# Substitutions in a minibinder directed at a Bacteroidales GLPGLI family protein

The target is a GLPGLI family protein from Bacteroidales, and the sequence used here may represent a single domain of it. The modelled site spans several strands and loops, where hydrophobic side chains lie among charged and polar ones.

Target sequence: MKHFWYLICIIFPLHGAAQINIRIDYDNTSKEITLFLKNETNRVFKFIPIEGTVYEYVSSISFLYKDKHDNILCSRERLIYDDQYHQLIRKGQFLAPYEENIYVHKLTRWCQNDNIHVVDISVKIDARIIAKKENGKIVKDEEKEYKTEFKKSILWE

The binder is a helical minibinder of 71 residues, which at the outset cannot be placed on the target with confidence.

Starting sequence: SRRETVEEMVEDYAAYLSFEDEELKKKVNAAIKKALDEHPIKESKAQEAFDKVIDAAKPEVKKLIAEHEAQ

The predicted pose of the binder on its target:
Amino acid sequence: MKHFWYLICIIFPLHGAAQINIRIDYDNTSKEITLFLKNETNRVFKFIPIEGTVYEYVSSISFLYKDKHDNILCSRERLIYDDQYHQLIRKGQFLAPYEENIYVHKLTRWCQNDNIHVVDISVKIDARIIAKKENGKIVKDEEKEYKTEFKKSILWE
Amino acid sequence: SRRETVEEMVEDYAAYLSFEDEELKKKVNAAIKKALDEHPIKESKAQEAFDKVIDAAKPEVKKLIAEHEAQ
């Protein structure tokens, strides 16, 4: 009887745990998606790129609008967060341990076409780990790269 | 703690605002930490608390940056 538990435990380790869990909910009435980024770790993530004339990292969401024949109608890539490039002081964007960031994107803004059938959505996270929580205390850590990707297609009605 | 998380965010962000200039970084970090000390954290999310602290510190931080650039 203990051998059945043995097999179940083996299966679980085959699913790698993402440090940032990505989920997209779609509301067909409003044509809005809600992007959820859940930090599943005790680490602190930073999303704001280090500036200069070259951006080192950018987290993005892409929308590819297609008709029933797989023809591309519109294509749009955007930042996943509010970016205030034109302000003198740009706000930081972080994701604290076990917290969730929520971003809403209205899909009708970038494509108005009666033939839309499917929207392919691609989320690319390119972030930096800057700290971790140890023994209830936040400790600065060596800055490490974190990249992950999530894809979902939604049916346009 | 949420305060300690916000403090780490502030330290990292001050480096960003100062373009890694150590003198400016120290001044900006001190100004933001002063705003943090004056603003009791009531927000449930660290990012919300951080945003409010930065908004409160913004006038002094702008002043410090302008003074540094005038040198």
């Amino acid at each position: 009887m203990k051998h059945f538990w043995y097999l179940i435990c083996i299966i679980f380790p085959l699913h790698g745990a993402a440090q940032i869990n990505i989920r997209i909910d779609y509301d067909n009435t409003s044509k809005e998606i809600t992007l959820f980024l859940k930090n599943e770790t005790n680490r602190v993530f930073k999303f704001i790129p280090i500036e200069g004339t070259v951006y080192e990292y950018v987290s993005s969401i892409s929308f590819l609008y297609k008709d029933k024949h797989d023809n591309i109608l519109c294509s749009r890539e955007r930042l996943i967060y509010d970016d205030q490039y034109h302000q003198l002081i740009r706000k930081g964007q972080f994701l604290a341990p076990y917290e969730e960031n929520i971003y809403v994107h209205k899909l009708t803004r970038w494509c108005q076409n009666d033939n839309i059938h499917v929207v392919d959505i691609s989320v690319k996270i390119d972030a930096r780990i800057i700290a971790k929580k140890e023994n209830g205390k936040i400790v600065k850590d060596e800055e490490k790269e974190y990249k992950t990707e999530f894809k979902k297609s939604i049916l346009w009605e | 703690s949420r305060r300690e998380t916000v403090e780490e965010m502030v330290e990292d962000y001050a480096a960003y605002l100062s373009f890694e200039d150590e003198e400016l970084k120290k001044k900006v970090n001190a100004a933001i930490k002063k705003a943090l000390d004056e603003h009791p954290i009531k927000e449930s999310k660290a990012q919300e608390a951080f945003d409010k602290v930065i908004d409160a510190a913004k006038p002094e931080v702008k002043k410090l940056i302008a003074e540094h650039e005038a040198q």

All structures and outcomes described here come from computation, and none from experiment. Each candidate is made from the running best and compared with it. Substitutions always refer to the binder, and target residues are identified as such.

1. E4Y, in helix 1, ranks lower than the starting design. An acidic side chain gives way to a large aromatic one, but neither version has a reliable placement on the target, so contacts cannot explain the difference.

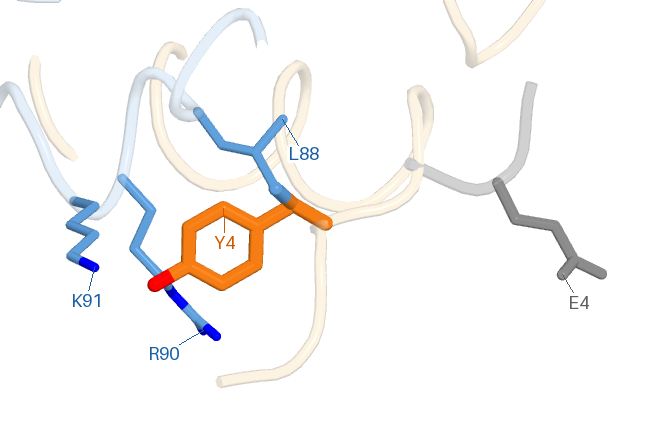
E4Y with the old binder laid onto the new pose, showing the old side chain in gray, the new one in orange and target L88, R90 and K91 in blue. The close-ups each come from a single predicted structure, whose polar contacts are dashed; the text follows the consensus of the predictions, so the two can differ.

2. D55E, in helix 3, is predicted to impair binding. The substitution keeps the negative charge and lengthens the side chain by a methylene group. How the binder sits is uncertain both before and after.

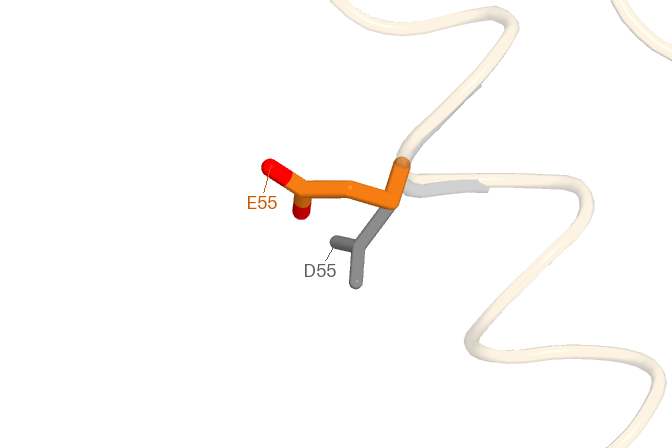
D55E with the old binder superposed on the new pose, and no target residue near enough to draw.

3. M9R in helix 1 and D55N in helix 3 together come out behind in the prediction. Both shift the binder's net charge in the positive direction, and the first also removes a hydrophobic side chain. No dependable interface emerges, and their separate effects are unknown.

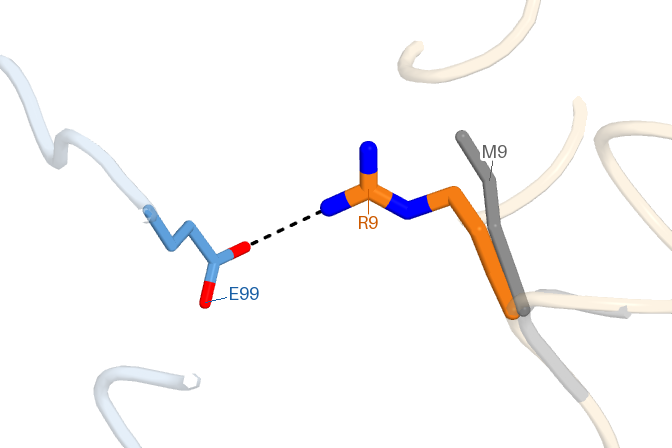
M9R and target E99, with the old binder laid onto the new pose.

4. Q47T, in helix 3, is expected to hurt. Threonine is shorter than glutamine and branches close to the backbone, which helices generally tolerate less well. With the binding mode still unresolved, that is only a possible reason.

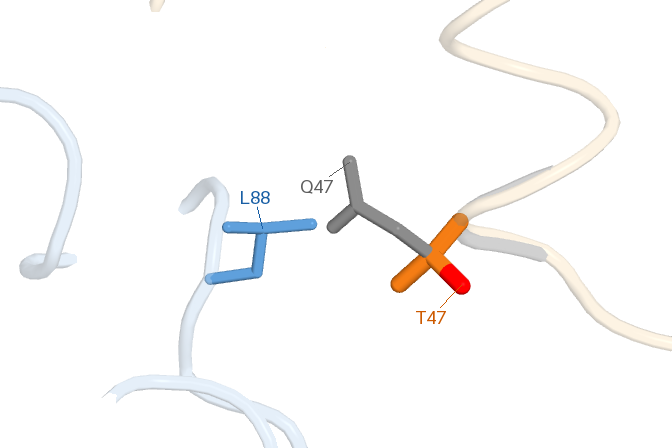
Q47T and target L88, with the old binder superposed on the new pose.

5. With S44N, in a binder loop, the candidate ranks lower. A small hydroxyl side chain becomes a larger amide, and there are no trustworthy contacts to interpret. The starting design remains the running best.

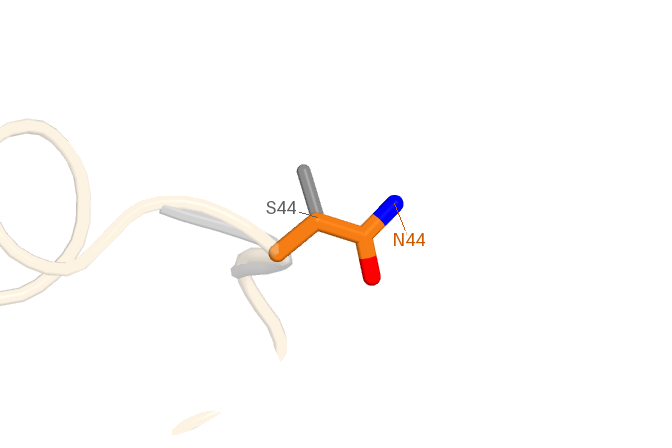
S44N with the old binder laid onto the new pose, and no target residue within drawing range.

6. V61R, in helix 3, is predicted to diminish binding. A long, charged side chain replaces a compact hydrophobic one. The binder again finds no well-defined position, which leaves the cause open.

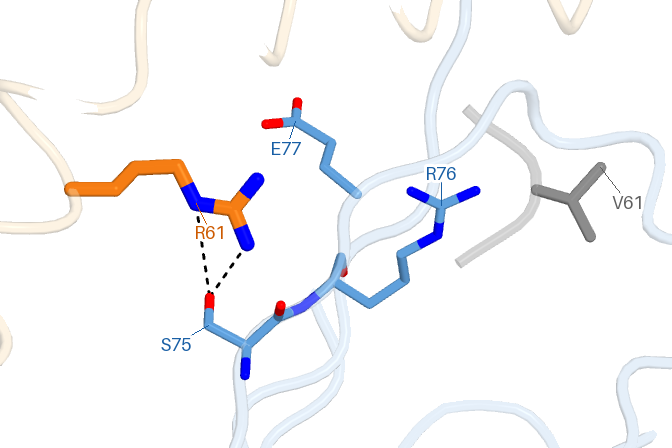
V61R and target S75, R76 and E77, with the old binder superposed on the new pose.

7. Y13F, in helix 1, is predicted to improve binding. The binder now adopts a credible pose, in which F13 rests against K91 in a target loop. The substitution removes only a hydroxyl group, so a plausible inference is that a nonpolar ring fits against this loop without the cost of burying a polar group. Y13F is carried forward.

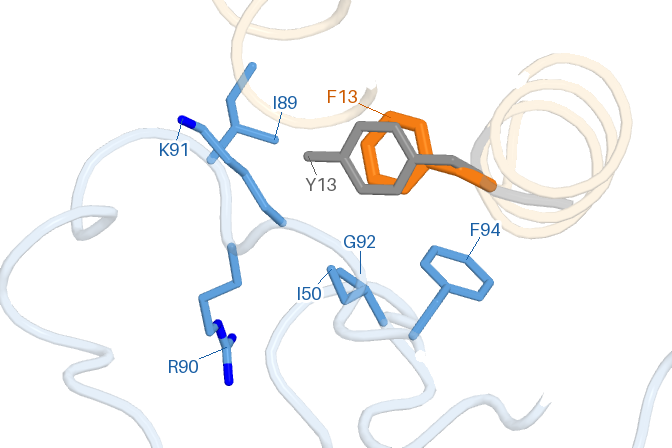
Y13F among target I50, I89, R90, K91, G92 and F94.

8. T5M, in helix 1, ranks far lower. In the running best, binder T5 sits against target A96, whereas with methionine the complex is no longer reliably modelled. The space beside this alanine may suit a short side chain and leave too little room for a long one. T5 stays.

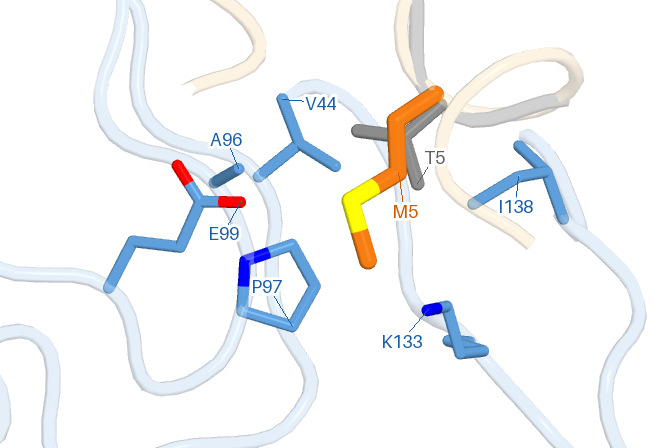
T5M laid onto the earlier design's pose, with target V44, A96, P97, E99, K133 and I138.

9. K45N, in the loop leading into helix 3, comes out far ahead in the prediction. Binder K45 forms a hydrogen bond to the backbone of target E100, and N45 keeps that bond while adding one to target N101. The short amide can both donate and accept hydrogen bonds, which probably matches this target strand better than a long, flexible lysine does. The candidate becomes the running best.

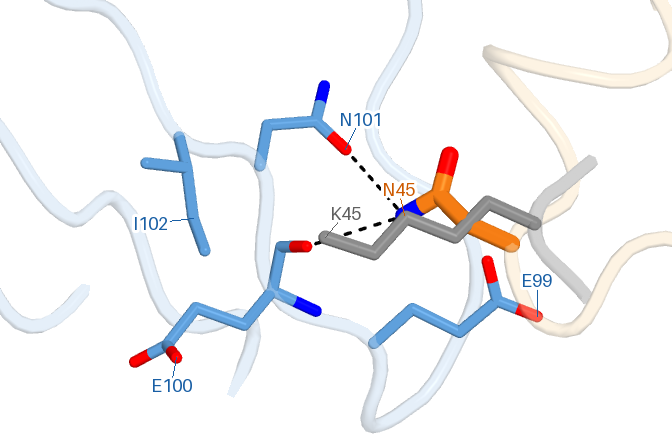
K45N beside target E99, E100, N101 and I102.

10. D12S, in helix 1, is predicted to impair binding. Binder D12 forms a salt bridge with target K46 and lies against target K46, F94 and I130. Serine still touches F94 and forms a hydrogen bond to K46, but it gives up the charge pairing and the I130 contact. Binder Y16 gains packing with target K46 and a hydrogen bond to target E143, apparently too little to compensate. D12 is retained.

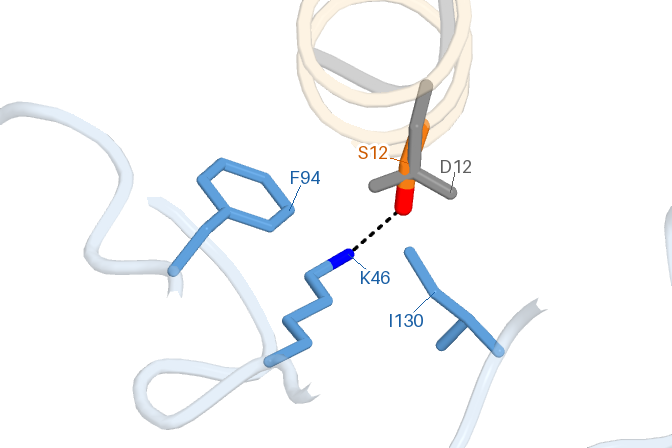
D12S facing target K46, F94 and I130.

11. S18P in a binder loop, combined with K58L in helix 3, ranks higher. Neither position has a persistent contact with the target before or after, and binder Y16 loses its packing against target P49, so the contacts do not explain the gain. Proline may stiffen the loop, or leucine may improve local hydrophobic packing, but neither can be credited alone. Both are carried forward.

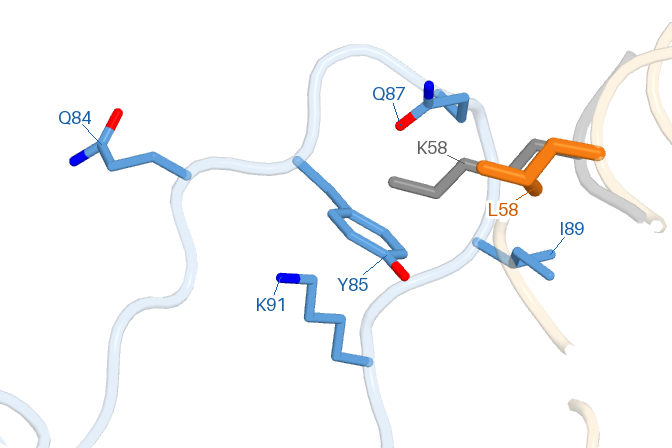
K58L with target Q84, Y85, Q87, I89 and K91.

12. V61K, in helix 3, is expected to hurt severely. Binder V61 makes a hydrophobic contact with target I89, and with lysine in its place the binder's position becomes uncertain. A long, positively charged side chain may be poorly tolerated here, either at the interface or within the binder's own fold. That reading also fits V61R, although it was tried in a different background.

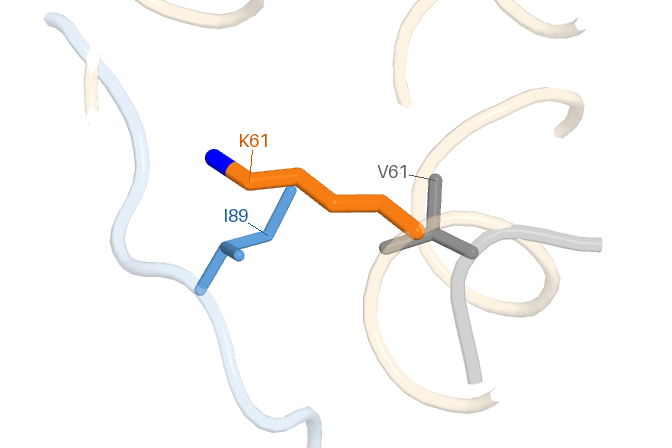
V61K laid onto the earlier design's pose, with target I89.

13. L58V, in helix 3, falls far behind in the prediction. Binder L58 has no consistent target contact in the running best, and valine only grazes target I89. The losses appear elsewhere: the backbone of binder S1 no longer bonds to target K133, binder E8 leaves target K140, and binder F13 leaves target G92. The shorter, branched valine may disturb helix 3 or its packing and thereby shift helix 1. L58 is kept.

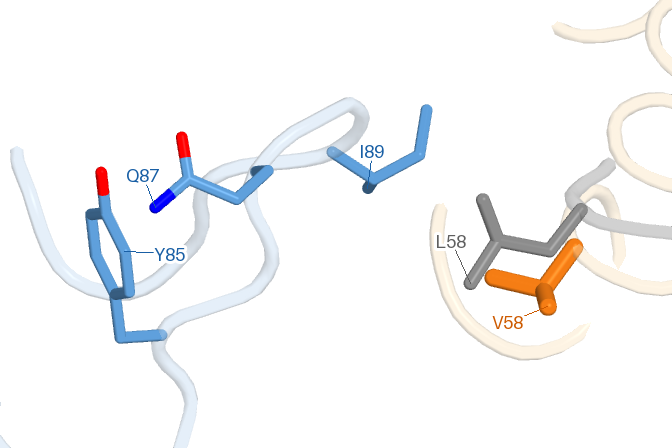
L58V with target Y85, Q87 and I89.

14. E8L, in helix 1, is predicted to boost binding. Binder E8 lies against target A131, I138 and K140, and leucine keeps these contacts while also reaching target V44 and I130. The patch is largely hydrophobic, so it probably accommodates leucine more readily than a carboxylate. Elsewhere, binder E4 meets target I138, and target Y85 gains packing from binder F13 and a hydrogen bond from binder D51. Against this, the binder loses the backbone hydrogen bond from S1 to target K133, the contact of F13 with target R90, and the close packing of V61 with target I89. E8L joins the running best.

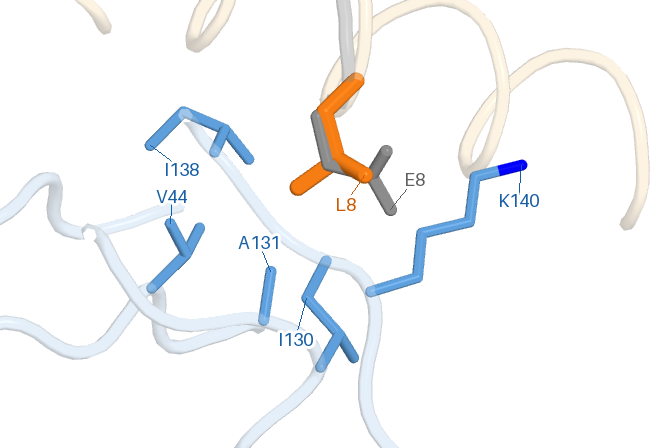
E8L among target V44, I130, A131, I138 and K140.

15. Q47Y, near the start of helix 3, ranks far lower. In the running best, binder Q47 forms hydrogen bonds to the backbone of target G92 and F94 and lies along target Q93. The tyrosine variant yields no convincing arrangement of the complex. Its bulky, rigid ring probably cannot reproduce the fit of the amide against this loop.

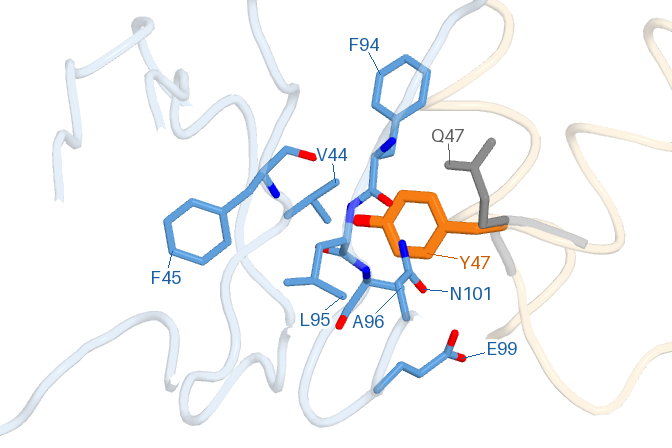
Q47Y laid onto the earlier design's pose, with target V44, F45, F94, L95, A96, E99 and N101.

16. Q47H is predicted to diminish binding sharply. Histidine lacks the bonds that glutamine makes to the target backbone and only brushes target F94, E99 and N101. Binder D55 gains a salt bridge with target K91, but binder E4 parts from target I138, and binder F13 from target Y85 and G92. Although histidine can form hydrogen bonds, its ring seems to have the wrong reach or geometry for this loop.

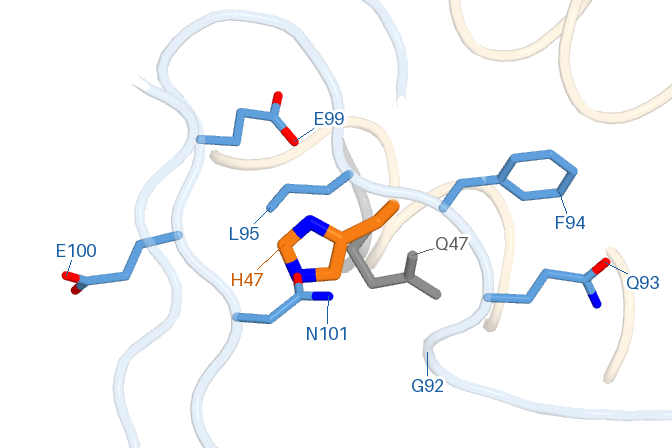
Q47H with target G92, Q93, F94, L95, E99, E100 and N101.

17. V61L, in helix 3, leaves the ranking essentially unchanged. Binder V61 is by now only in marginal contact with target I89. The longer leucine packs against that residue, while binder E4 loses its contact with target I138. The changes may offset each other, and the position appears to accept either aliphatic side chain. The running best keeps V61.

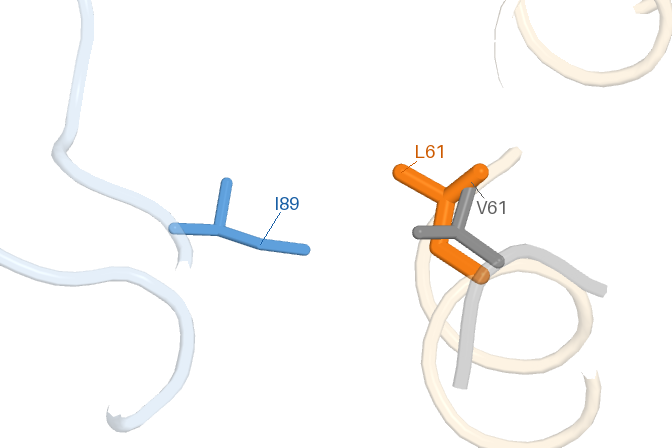
V61L beside target I89.

18. Q47E comes out far behind in the prediction. The local contacts do not account for this: glutamate is modelled with hydrogen bonds to the backbone of target G92, Q93 and F94, and with packing against target G92, F94 and N101. Binder D51 also gains contact with target K91, binder D55 forms a salt bridge with the same lysine, and binder I54 meets target I89. Binder D12 even moves away from the like charge of target E143. However, binder E4 loses target I138 and binder F13 loses target Y85, as with Q47H. Burying a carboxylate that cannot donate hydrogen bonds may be costly and may shift the binder, so additional contacts need not mean a better predicted interface.

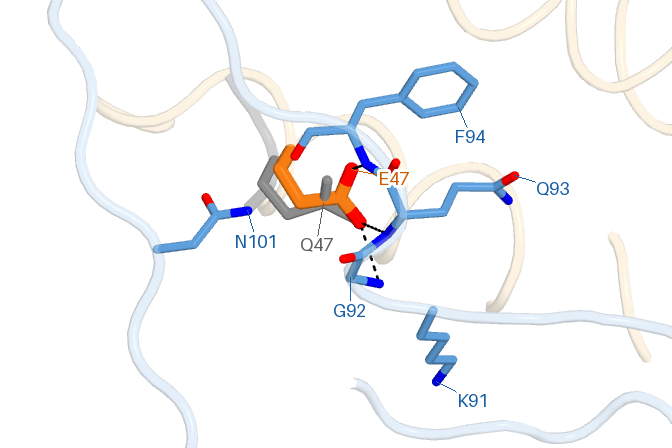
Q47E with target K91, G92, Q93, F94 and N101.

19. Y16Q in helix 1, together with Q47I in helix 3, is expected to hurt greatly. Beforehand, binder Y16 only skims target K46 and E143, whereas binder Q47 bonds to the backbone of the target loop. Afterwards, the binder cannot be placed reliably. Isoleucine has no side-chain group for those bonds, which agrees with the other results at position 47, but a contribution from Y16Q cannot be excluded. Neither substitution is kept.

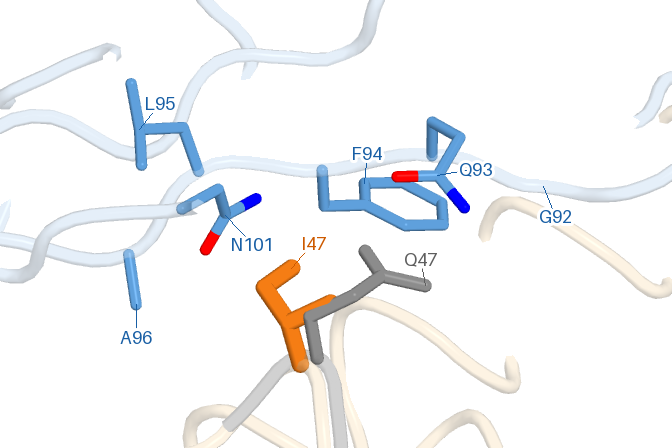
Q47I laid onto the earlier design's pose, with target G92, Q93, F94, L95, A96 and N101.

The best design overall is candidate 14, which carries E8L, Y13F, S18P, K45N and K58L. It ranks far higher than the starting design, and its interface is predicted with confidence.

Final sequence: SRRETVELMVEDFAAYLPFEDEELKKKVNAAIKKALDEHPIKESNAQEAFDKVIDAALPEVKKLIAEHEAQ

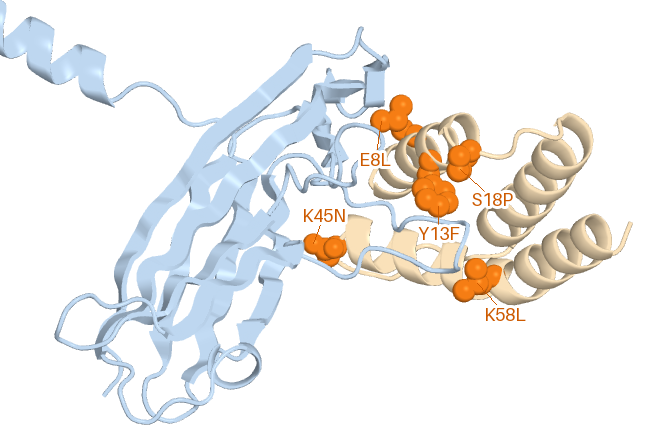
The whole final complex, with the target in pale blue, the binder in pale orange and the side chains that differ from the start as orange spheres.

Along helix 1, the predictions favor nonpolar packing flanked by complementary charges. Leucine at binder position 8 covers the target patch formed by V44, I130, A131 and I138. Phenylalanine is preferred to tyrosine at position 13, where it ends up against target Y85 and G92, and the compact T5 fits beside target A96 and I138. Aspartate at position 12 pairs with target K46 and is favored over serine despite the nearby target E143. Binder R2 and E11 form salt bridges with target E99 and K140, respectively, although no candidate tests them.

Around the start of helix 3, the predictions favor neutral amides that can bond to the target's backbone. Binder N45 engages target E99, E100 and N101, and binder Q47 engages target G92 and F94. Every candidate that replaces this glutamine ranks lower. Further along, the final model places binder F50 against target G92 and F94, binder D51, I54 and L58 against target Y85, and binder K62 and I65 against target H86. Leucine is strongly preferred to valine at position 58, whereas either serves at position 61.

The changes to avoid, according to the predictions, are a long side chain such as methionine at binder position 5, a return to charged residues at 8 or 45, loss of the acid at 12, shortening of the leucine at 58, and a positive charge at 61. At position 47 they favor keeping glutamine, even over the similarly shaped glutamate.